# Reshaping a nanobody against a bacterial metallopeptidase

The target is a bacterial protein of the metallopeptidase family, possibly a single domain of it, and the binder is a 125-residue nanobody.

Target sequence: MKVDEILEFFRDVIDKTISNLPKDLKDKIQNLEFIILDYPTEDFLESNGLKNQTLLGLYVGVPLNKRGANYNWVLPDRIYIFMQPIIYFANLERIPVEEKIRKVVLHEIGHYFGMGEDDLRLPCCLT

Starting nanobody: QVQLVESGGGSVQAGGSLRLSCAASGNIGSFLVMGWFRQGPGKEREGVASIYILDGGTYYTDSVKGRFTISQDNAKNTIYLQMNSLKPEDTAMYFCAGRTPSGGGSVPLGGFQYWGRGTQVTVSS

Predicted structure:
């Protein structure tokens, strides 16, 4: 499968996962972008105490339950989905890649809603 | 602790250009987002442009779209703001800012925890 086909597959699974959310949760998702990358950068991992580790997903933003009255200048929140770590751990766990993508996407959406009070988690070990 | 230092401010005629630089004392890879804010005389500090360090995605306030460009150079631990077609209303103190993963219990302006001292930009008509 070519890289473009893998990217399109990830996009399709992400879109389906979002569309299958309960309506009350789906309606609360605003100003949130999903960015699909091959890997987290080594610079990011090392700078954030994650040397010799990887990430399957990463939420970047201020969770809904942590937003104050002066939360006015806001970039779109971002959820990064890392293709190669997901494929690797799906194979290691002997589950379909589609299922692994869905679990990672749901986990990071949980952070958007303020689940898991720590800002960053190590999804390689937590999904 | 990372320090942010702005440079490149100055005076320019309307229609002119300036390039601001923000050098970080540490690796900018430790930030999730960096950006530029400005504060004009008697005004509140407002966001101008931001960049997501992991993917290079950018965001601009409406009043500067098409005129300003934010960019990063990871090898130099620096972000830039290229300001073209400057207008007198762009006159302000410009601040570099960085957001790290820890948001804490407070939500400062846009979630940014690290701030430079600012550099003055003055655009005369």
């Amino acid at each position: 499968m070519k890289v473009d086909e893998i990217l399109e597959f990830f996009r399709d699974v992400i879109d389906k996962t979002i569309s299958n959310l309960p309506k009350d949760l789906k309606d609360k998702i605003q100003n949130l972008e999903f960015i699909i990358l091959d890997y987290p950068t080594e610079d990011f991992l090392e700078s954030n105490g994650l040397k010799n580790q990887t990430l399957l997903g990463l939420y970047v933003g201020v969770p809904l339950n942590k937003r104050g009255a002066n939360y006015n200048w806001v970039l779109p929140d971002r959820i990064y989905i890392f293709m190669q770590p997901i494929i690797y751990f799906a194979n290691l766990e002997r589950i379909p890649v589609e299922e692994k993508i869905r679990k990672v996407v749901l986990h990071e959406i949980g952070h958007y809603f303020g689940m898991g009070e720590d800002d960053l988690r190590l999804p390689c070990c937590l999904t | 602790q990372v320090q942010l230092v702005e440079s490149g401010g100055g005076s320019v005629q309307a229609g002119g250009s300036l390039r601001l630089s923000c050098a970080a004392s540490g690796n900018i890879g430790s930030f999730l987002v960096m950006g530029w804010f400005r504060q004009g005389p008697g005004k509140e500090r407002e966001g101008v442009a931001s960049i997501y360090i992991l993917d290079g995605g950018t965001y601009y306030t409406d009043s500067v779209k098409g005129r300003f460009t934010i960019s990063q150079d990871n090898a130099k631990n620096t972000i830039y703001l290229q300001m073209n077609s400057l207008k007198p209303e762009d006159t302000a103190m410009y601040f570099c800012a960085g957001r790290t993963p820890s948001g804490g219990g407070s939500v400062p302006l846009g979630g940014f925890q690290y701030w430079g001292r600012g550099t003055q930009v003055t655009v005369s008509s």

Every structure and effect described here comes from computer prediction, and none has been confirmed by experiment. Residues are numbered sequentially along each chain, without an antibody numbering scheme.

The starting design lays its CDR2 loop across the target's strands. The binder's Tyr52 rests against target Val60 and Arg78 and hydrogen-bonds to the backbone of Pro76. Binder Leu54 meets target Phe44 and Tyr80, while binder Asp55 sits by Ile35, forming a salt bridge with Arg78 and a hydrogen bond with Tyr80.

To one side, the binder's Ser30, Leu32 and Pro101 meet a target helix carrying Phe44, Ser47 and Asn48. To the other, its Phe37, Ser50 and Tyr59 face a target loop carrying Trp73, Leu75 and Pro76. This design is the first lead, and each candidate is built from and compared with the current lead.

## Y52N and V107E

With Y52N in CDR2 and V107E in CDR3, the nanobody is predicted to bind much more weakly. It has no reliable placement on the target, so only the old contacts can guide us. Asparagine is too small to cover what the Tyr52 ring covers on target Val60 and Arg78, and glutamate puts a charge where Val107 grazes target Val62, Lys66 and Tyr71. Either could be responsible, and both are dropped.

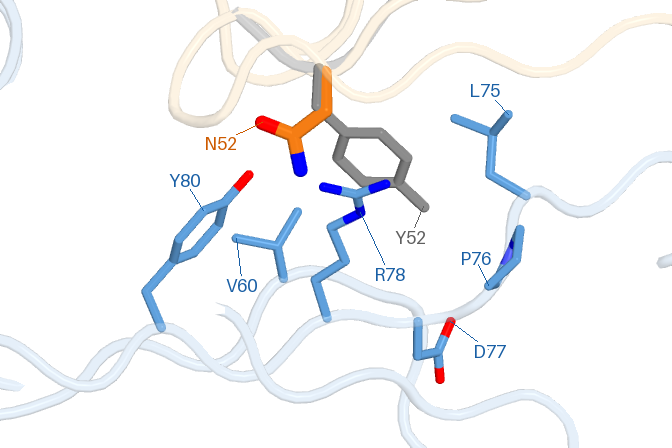
Y52N overlaid on the earlier pose near target Val60, Pro76 and Arg78, with the old side chain in gray, the new one in orange and target residues in blue. Dashes in these pictures mark polar contacts in a single prediction; the text follows the consensus of the predictions, so the two can differ.

## S30L, D55E, S102W and V107L

This candidate combines S30L, D55E, S102W and V107L, and predicted binding is weaker. No dependable pose emerges. All four side chains grow, including Ser30 against target Ser47 and Asp55 against target Arg78 and Tyr80. Crowding is plausible but cannot be traced to one substitution, and the starting design remains the lead.

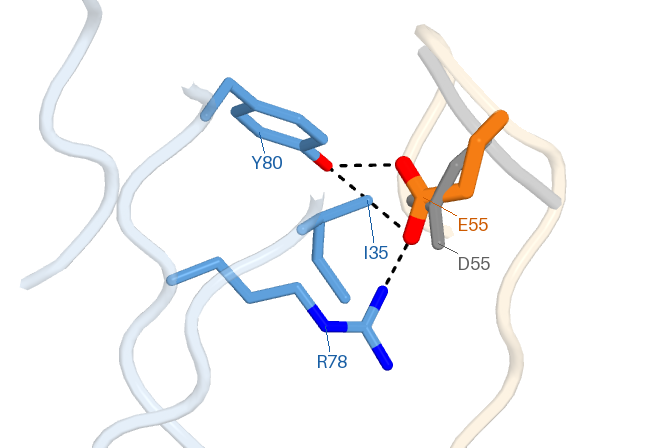
D55E beside target Ile35, Arg78 and Tyr80.

## D55N

On its own, D55N makes predicted binding much weaker, and the pose becomes uncertain. Asparagine is nearly the same size as aspartate and can still form hydrogen bonds, but it has no charge to pair with target Arg78. That points to the salt bridge as an anchor of the interface. The lead keeps Asp55.

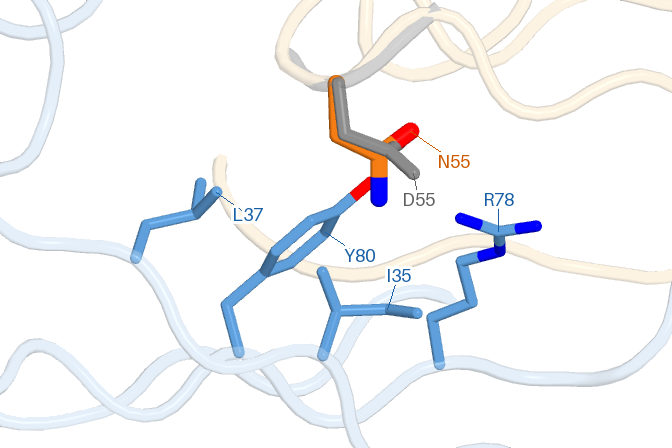
D55N overlaid on the earlier pose, among target Ile35, Leu37, Arg78 and Tyr80.

## G29Q and G103K

Pairing G29Q in CDR1 with G103K in CDR3 gives a nanobody predicted to bind more tightly. Gly29 only skims the target helix at Phe44, Ser47 and Asn48, whereas glutamine reaches out to lie against Asp43, a reasonable neighbor for a polar amide. Position 103 has no lasting target contact before or after. The glutamine offers the more visible explanation, though the two changes are not tested apart. Both enter the current lead.

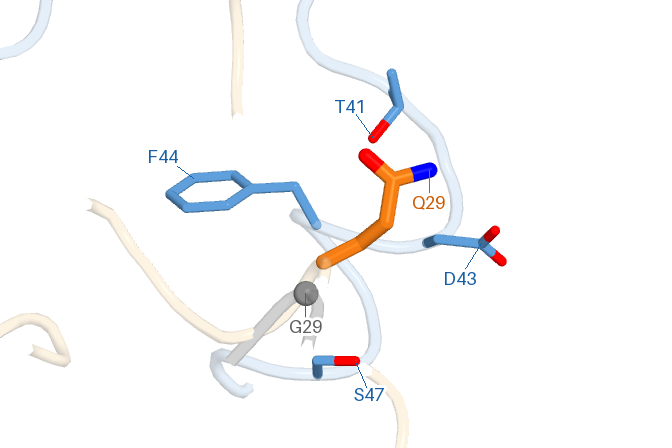
G29Q near target Thr41, Asp43, Phe44 and Ser47.

## G110L

G110L leaves predicted binding about the same. Neither glycine nor leucine at this CDR3 position keeps hold of the target, so the added hydrophobic surface appears to go unused. Elsewhere, binder Pro101 picks up target Phe44 with no evident benefit. The substitution is not kept.

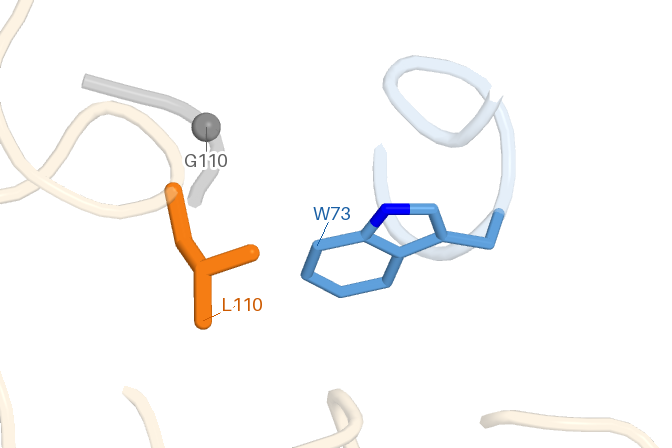
G110L and target Trp73, with the old binder overlaid on the new pose.

## Q29S, Y52F, G57D and G104F

Together, Q29S, Y52F, G57D and G104F weaken predicted binding. Ser29 still meets target Asp43. Phe52 lies against target Val60, Leu75 and Arg78 but lacks the hydroxyl that bonds to the Pro76 backbone. Asp57 gains a salt bridge to target Arg78 while coming close to the like-charged Glu33, and Phe104 finds no steady partner.

Repulsion from Glu33 may offset the new salt bridge, but the loss cannot be assigned to any one change. The current lead stands.

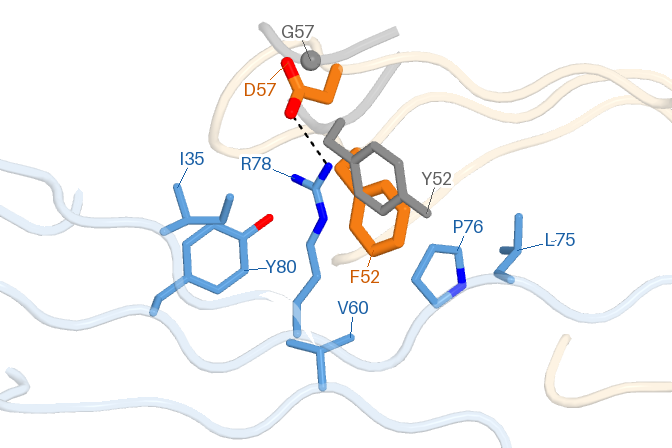
Y52F and G57D around target Val60, Leu75, Pro76 and Arg78.

## Q29E

Predicted binding is essentially unchanged by Q29E. Glutamate lies against target Asp43 as glutamine does and adds a hydrogen bond to Thr41, but it also brings two negative charges together. The gain and the cost may cancel. Gln29 stays.

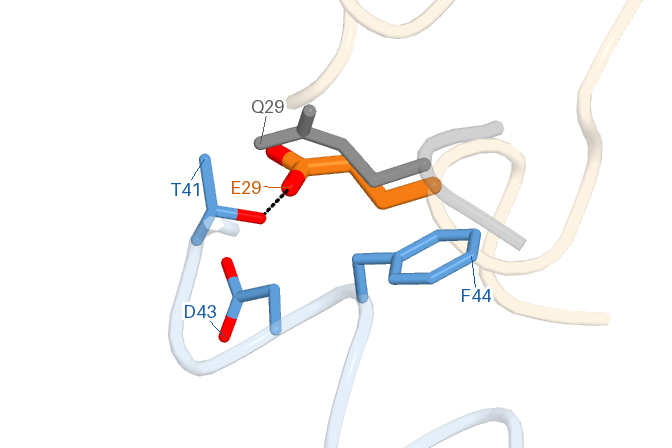
Q29E next to target Thr41, Asp43 and Phe44.

## N27Y, S50R, D55N and G105F

The candidate carrying N27Y, S50R, D55N and G105F is predicted to bind far more weakly and has no trustworthy pose. Arginine replaces a small serine against target Leu75, and aromatic rings replace Asn27 and Gly105, which only brush the target. Since D55N causes a large drop by itself, we learn little about the other three. None is carried forward.

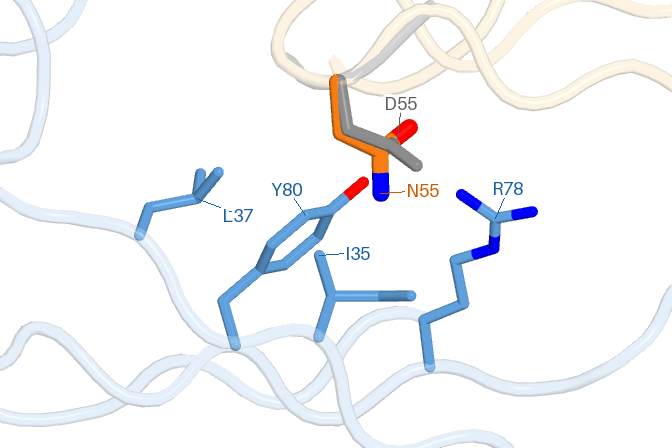
D55N overlaid on the earlier pose, facing target Ile35, Arg78 and Tyr80.

## S30D, L54Y, D55N and G57A

With S30D, L54Y, D55N and G57A, predicted binding is much weaker. The binder cannot be placed with confidence. Tyrosine needs more room than Leu54 takes against target Phe44 and Tyr80, while positions 30 and 57 make only glancing contact in the lead. Losing the Asp55 charge could account for the whole result, and the current lead is retained.

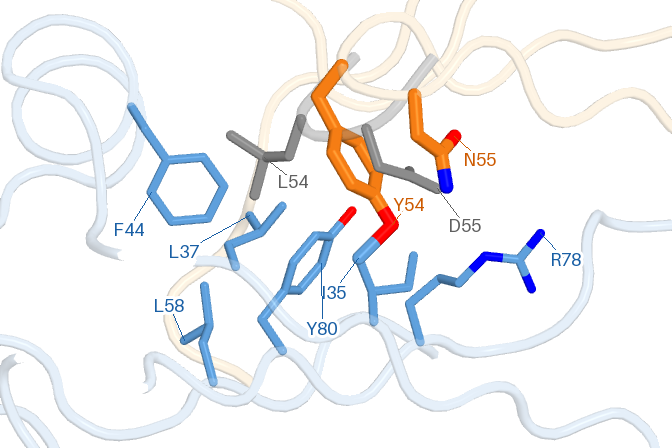
L54Y and D55N near target Phe44, Arg78 and Tyr80.

## S50N and Y59F

S50N and Y59F together leave predicted binding roughly where it is. Asn50 adds target Trp73 to serine's contact with Leu75. Phe59 keeps tyrosine's contacts with target Trp73, Leu75 and Pro76 and adds Val74. The hydroxyl at 59 looks dispensable, although opposing effects could be hidden in the pair. Neither change is adopted.

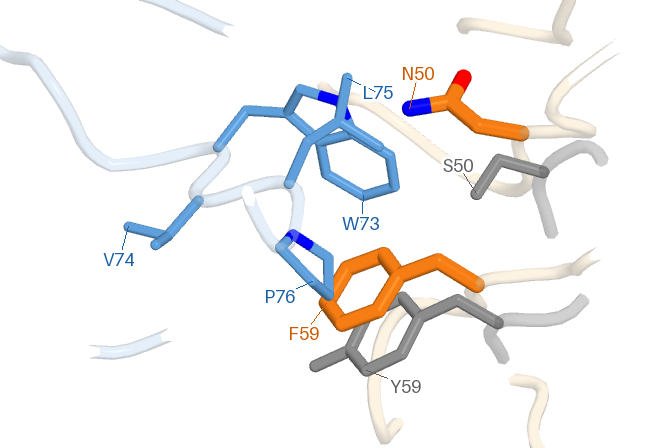
S50N and Y59F along target Trp73, Val74, Leu75 and Pro76.

## S30T and L32F

The CDR1 pair S30T and L32F is predicted to bind more weakly. Thr30, like serine, only skirts target Ser47 and Asn48. Phe32 keeps leucine's contacts with target Phe44 and Val60 and reaches Leu58, but binder Pro101 loses target Asn48. The larger ring may nudge its neighbors out of place, though threonine could contribute too. The lead keeps Ser30 and Leu32.

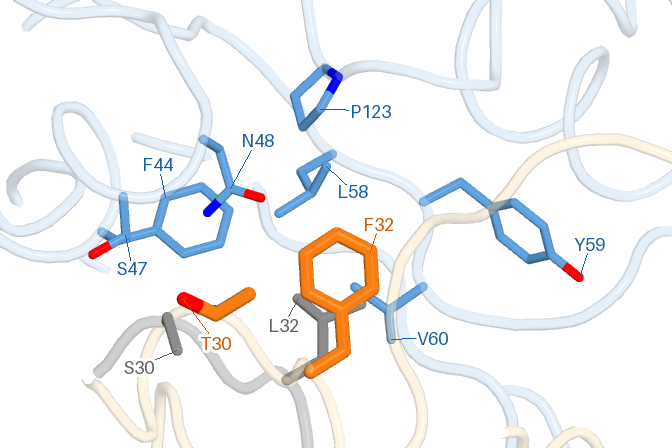
S30T and L32F near target Phe44, Ser47, Asn48, Leu58 and Val60.

## Y52R and D55S

Combining Y52R with D55S makes predicted binding far weaker and leaves no convincing pose. In the lead, both positions contact target Arg78, one with a ring and the other with a negative charge. This candidate removes the salt bridge and puts a positive charge where the ring was, which probably repels Arg78. Both substitutions are discarded.

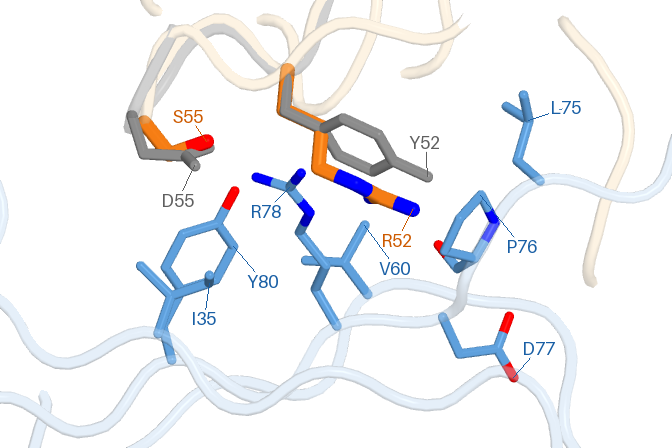
Y52R and D55S overlaid on the earlier pose, around target Pro76, Arg78 and Tyr80.

## G110S

G110S makes no appreciable difference to predicted binding. Serine, like leucine before it, forms no persistent target contact here. Binder Ser50 gains target Trp73 and binder Pro101 gains Phe44, while binder Val107 loses Val62, all without net effect. Gly110 remains.

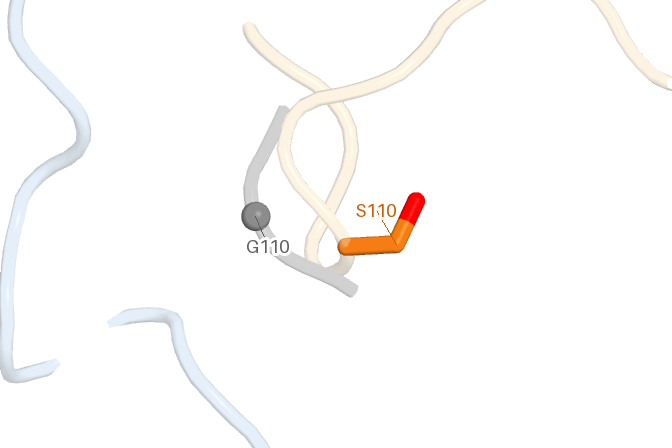
G110S with the old binder overlaid on the new pose, and no target residue near enough to draw.

## Q29G and D55E

With Q29G and D55E, the nanobody is predicted to bind more weakly. Glu55 preserves the contact with target Ile35, the salt bridge to Arg78 and the hydrogen bond to Tyr80. Gly29 goes back to skimming the helix, although binder Asn27 gains a hydrogen bond to target Asp43.

Here a longer acid supports the pose that the neutral Asn55 loses. The decline could come from removing the glutamine, from fitting glutamate's extra length, or both. The lead is unchanged.

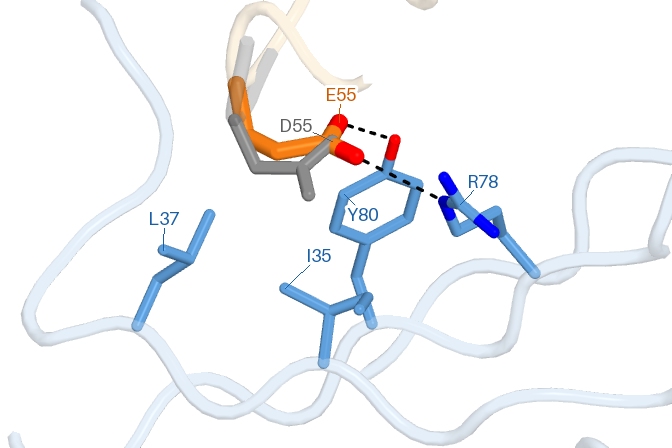
D55E among target Ile35, Leu37, Arg78 and Tyr80.

## S50A

The single substitution S50A strengthens predicted binding. Serine contacts target Leu75, and alanine contacts both Leu75 and Trp73. Binder Pro101 also gains target Phe44, while binder Thr61 loses Trp73.

Serine and asparagine at 50 also reach Trp73 in candidates that bring no gain, so that contact alone is an unlikely explanation. More probably, removing a polar hydroxyl suits this hydrophobic patch. Ala50 joins the current lead.

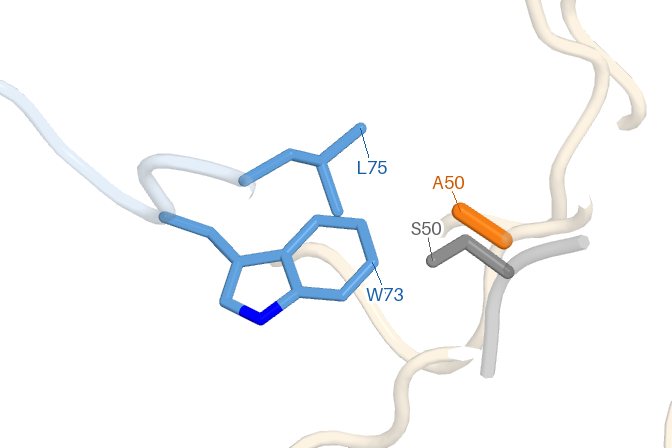
S50A beside target Trp73 and Leu75.

## A50L, Y52F, G104S and L109E

This candidate brings together A50L, Y52F, G104S and L109E, and it is predicted to bind more tightly. Leu50 extends alanine's contacts from target Trp73 and Leu75 to Pro76, while binder Tyr59 gives up Leu75. Phe52 loses the hydrogen bond to the Pro76 backbone but lies against target Val60, Pro76 and Arg78.

In CDR3, Ser104 keeps glycine's backbone hydrogen bond to target Asp118, and position 109 has no steady contact either way. Binder Arg99 gains a salt bridge with target Asp119.

Fuller hydrophobic packing at 50 is a plausible contributor, but no substitution is isolated. Y52F also appears in an earlier candidate with weaker predicted binding, so its own effect is unresolved. All four are carried forward.

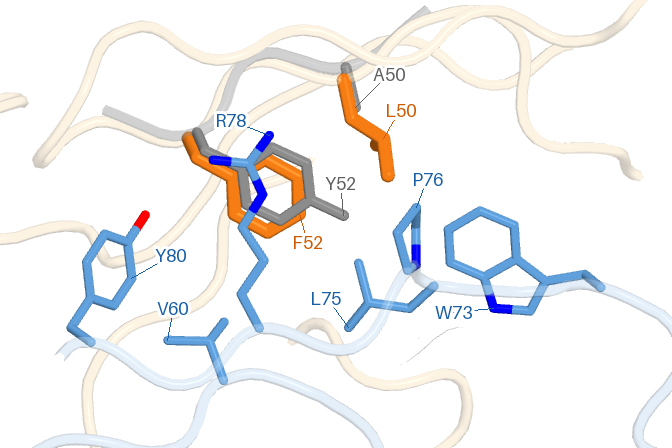
A50L and Y52F against target Val60, Trp73, Leu75, Pro76 and Arg78.

## The resulting design

That candidate is the best overall, with a confidently modelled interface and much stronger predicted binding than the start. It differs from the starting nanobody by G29Q, S50L, Y52F, G103K, G104S and L109E.

Final sequence: QVQLVESGGGSVQAGGSLRLSCAASGNIQSFLVMGWFRQGPGKEREGVALIFILDGGTYYTDSVKGRFTISQDNAKNTIYLQMNSLKPEDTAMYFCAGRTPSKSGSVPEGGFQYWGRGTQVTVSS

In this model, binder Gln29 hydrogen-bonds to target Asp43. CDR3 runs along the acidic target loop at Glu117, Asp118 and Asp119, with Lys103 against Asp118, and binder Val107 rests on target Val62, Pro63 and Lys66.

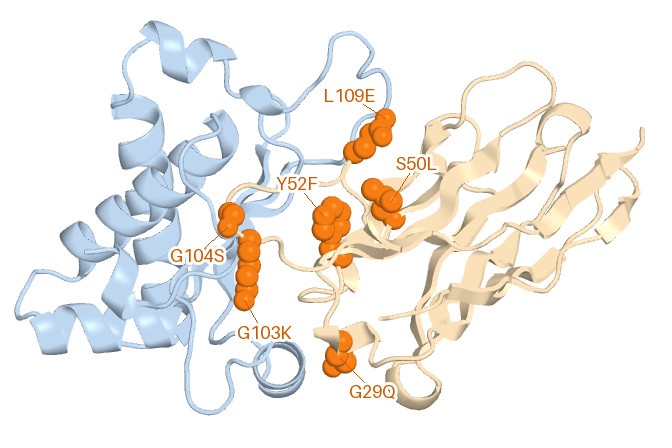
The final complex, with the target in pale blue, the binder in pale orange and side chains that differ from the start as orange spheres.

## What this target wants from a binder

Above all, the predictions favor a negative charge at binder position 55, preferably aspartate, facing target Arg78 and Tyr80. They also favor a nonpolar side chain at 50 against target Trp73 and Leu75: alanine helps on its own, and leucine features in the best design.

With less direct evidence, they favor an aromatic ring at 52 over target Val60, Pro76 and Arg78, and a long polar residue such as glutamine at 29 beside target Asp43. The best design also keeps leucines at 32 and 54 against target Phe44, and meets the acidic loop with Arg99, Lys103 and backbone hydrogen bonds.

The clearest thing to avoid is neutralizing position 55. Asparagine or arginine at 52, a bulkier ring at 32 and an acid at 57 near target Glu33 also warrant caution, though each is seen only alongside other changes. Position 110 makes no steady contact with the target, and neither substitution there brings a predicted gain.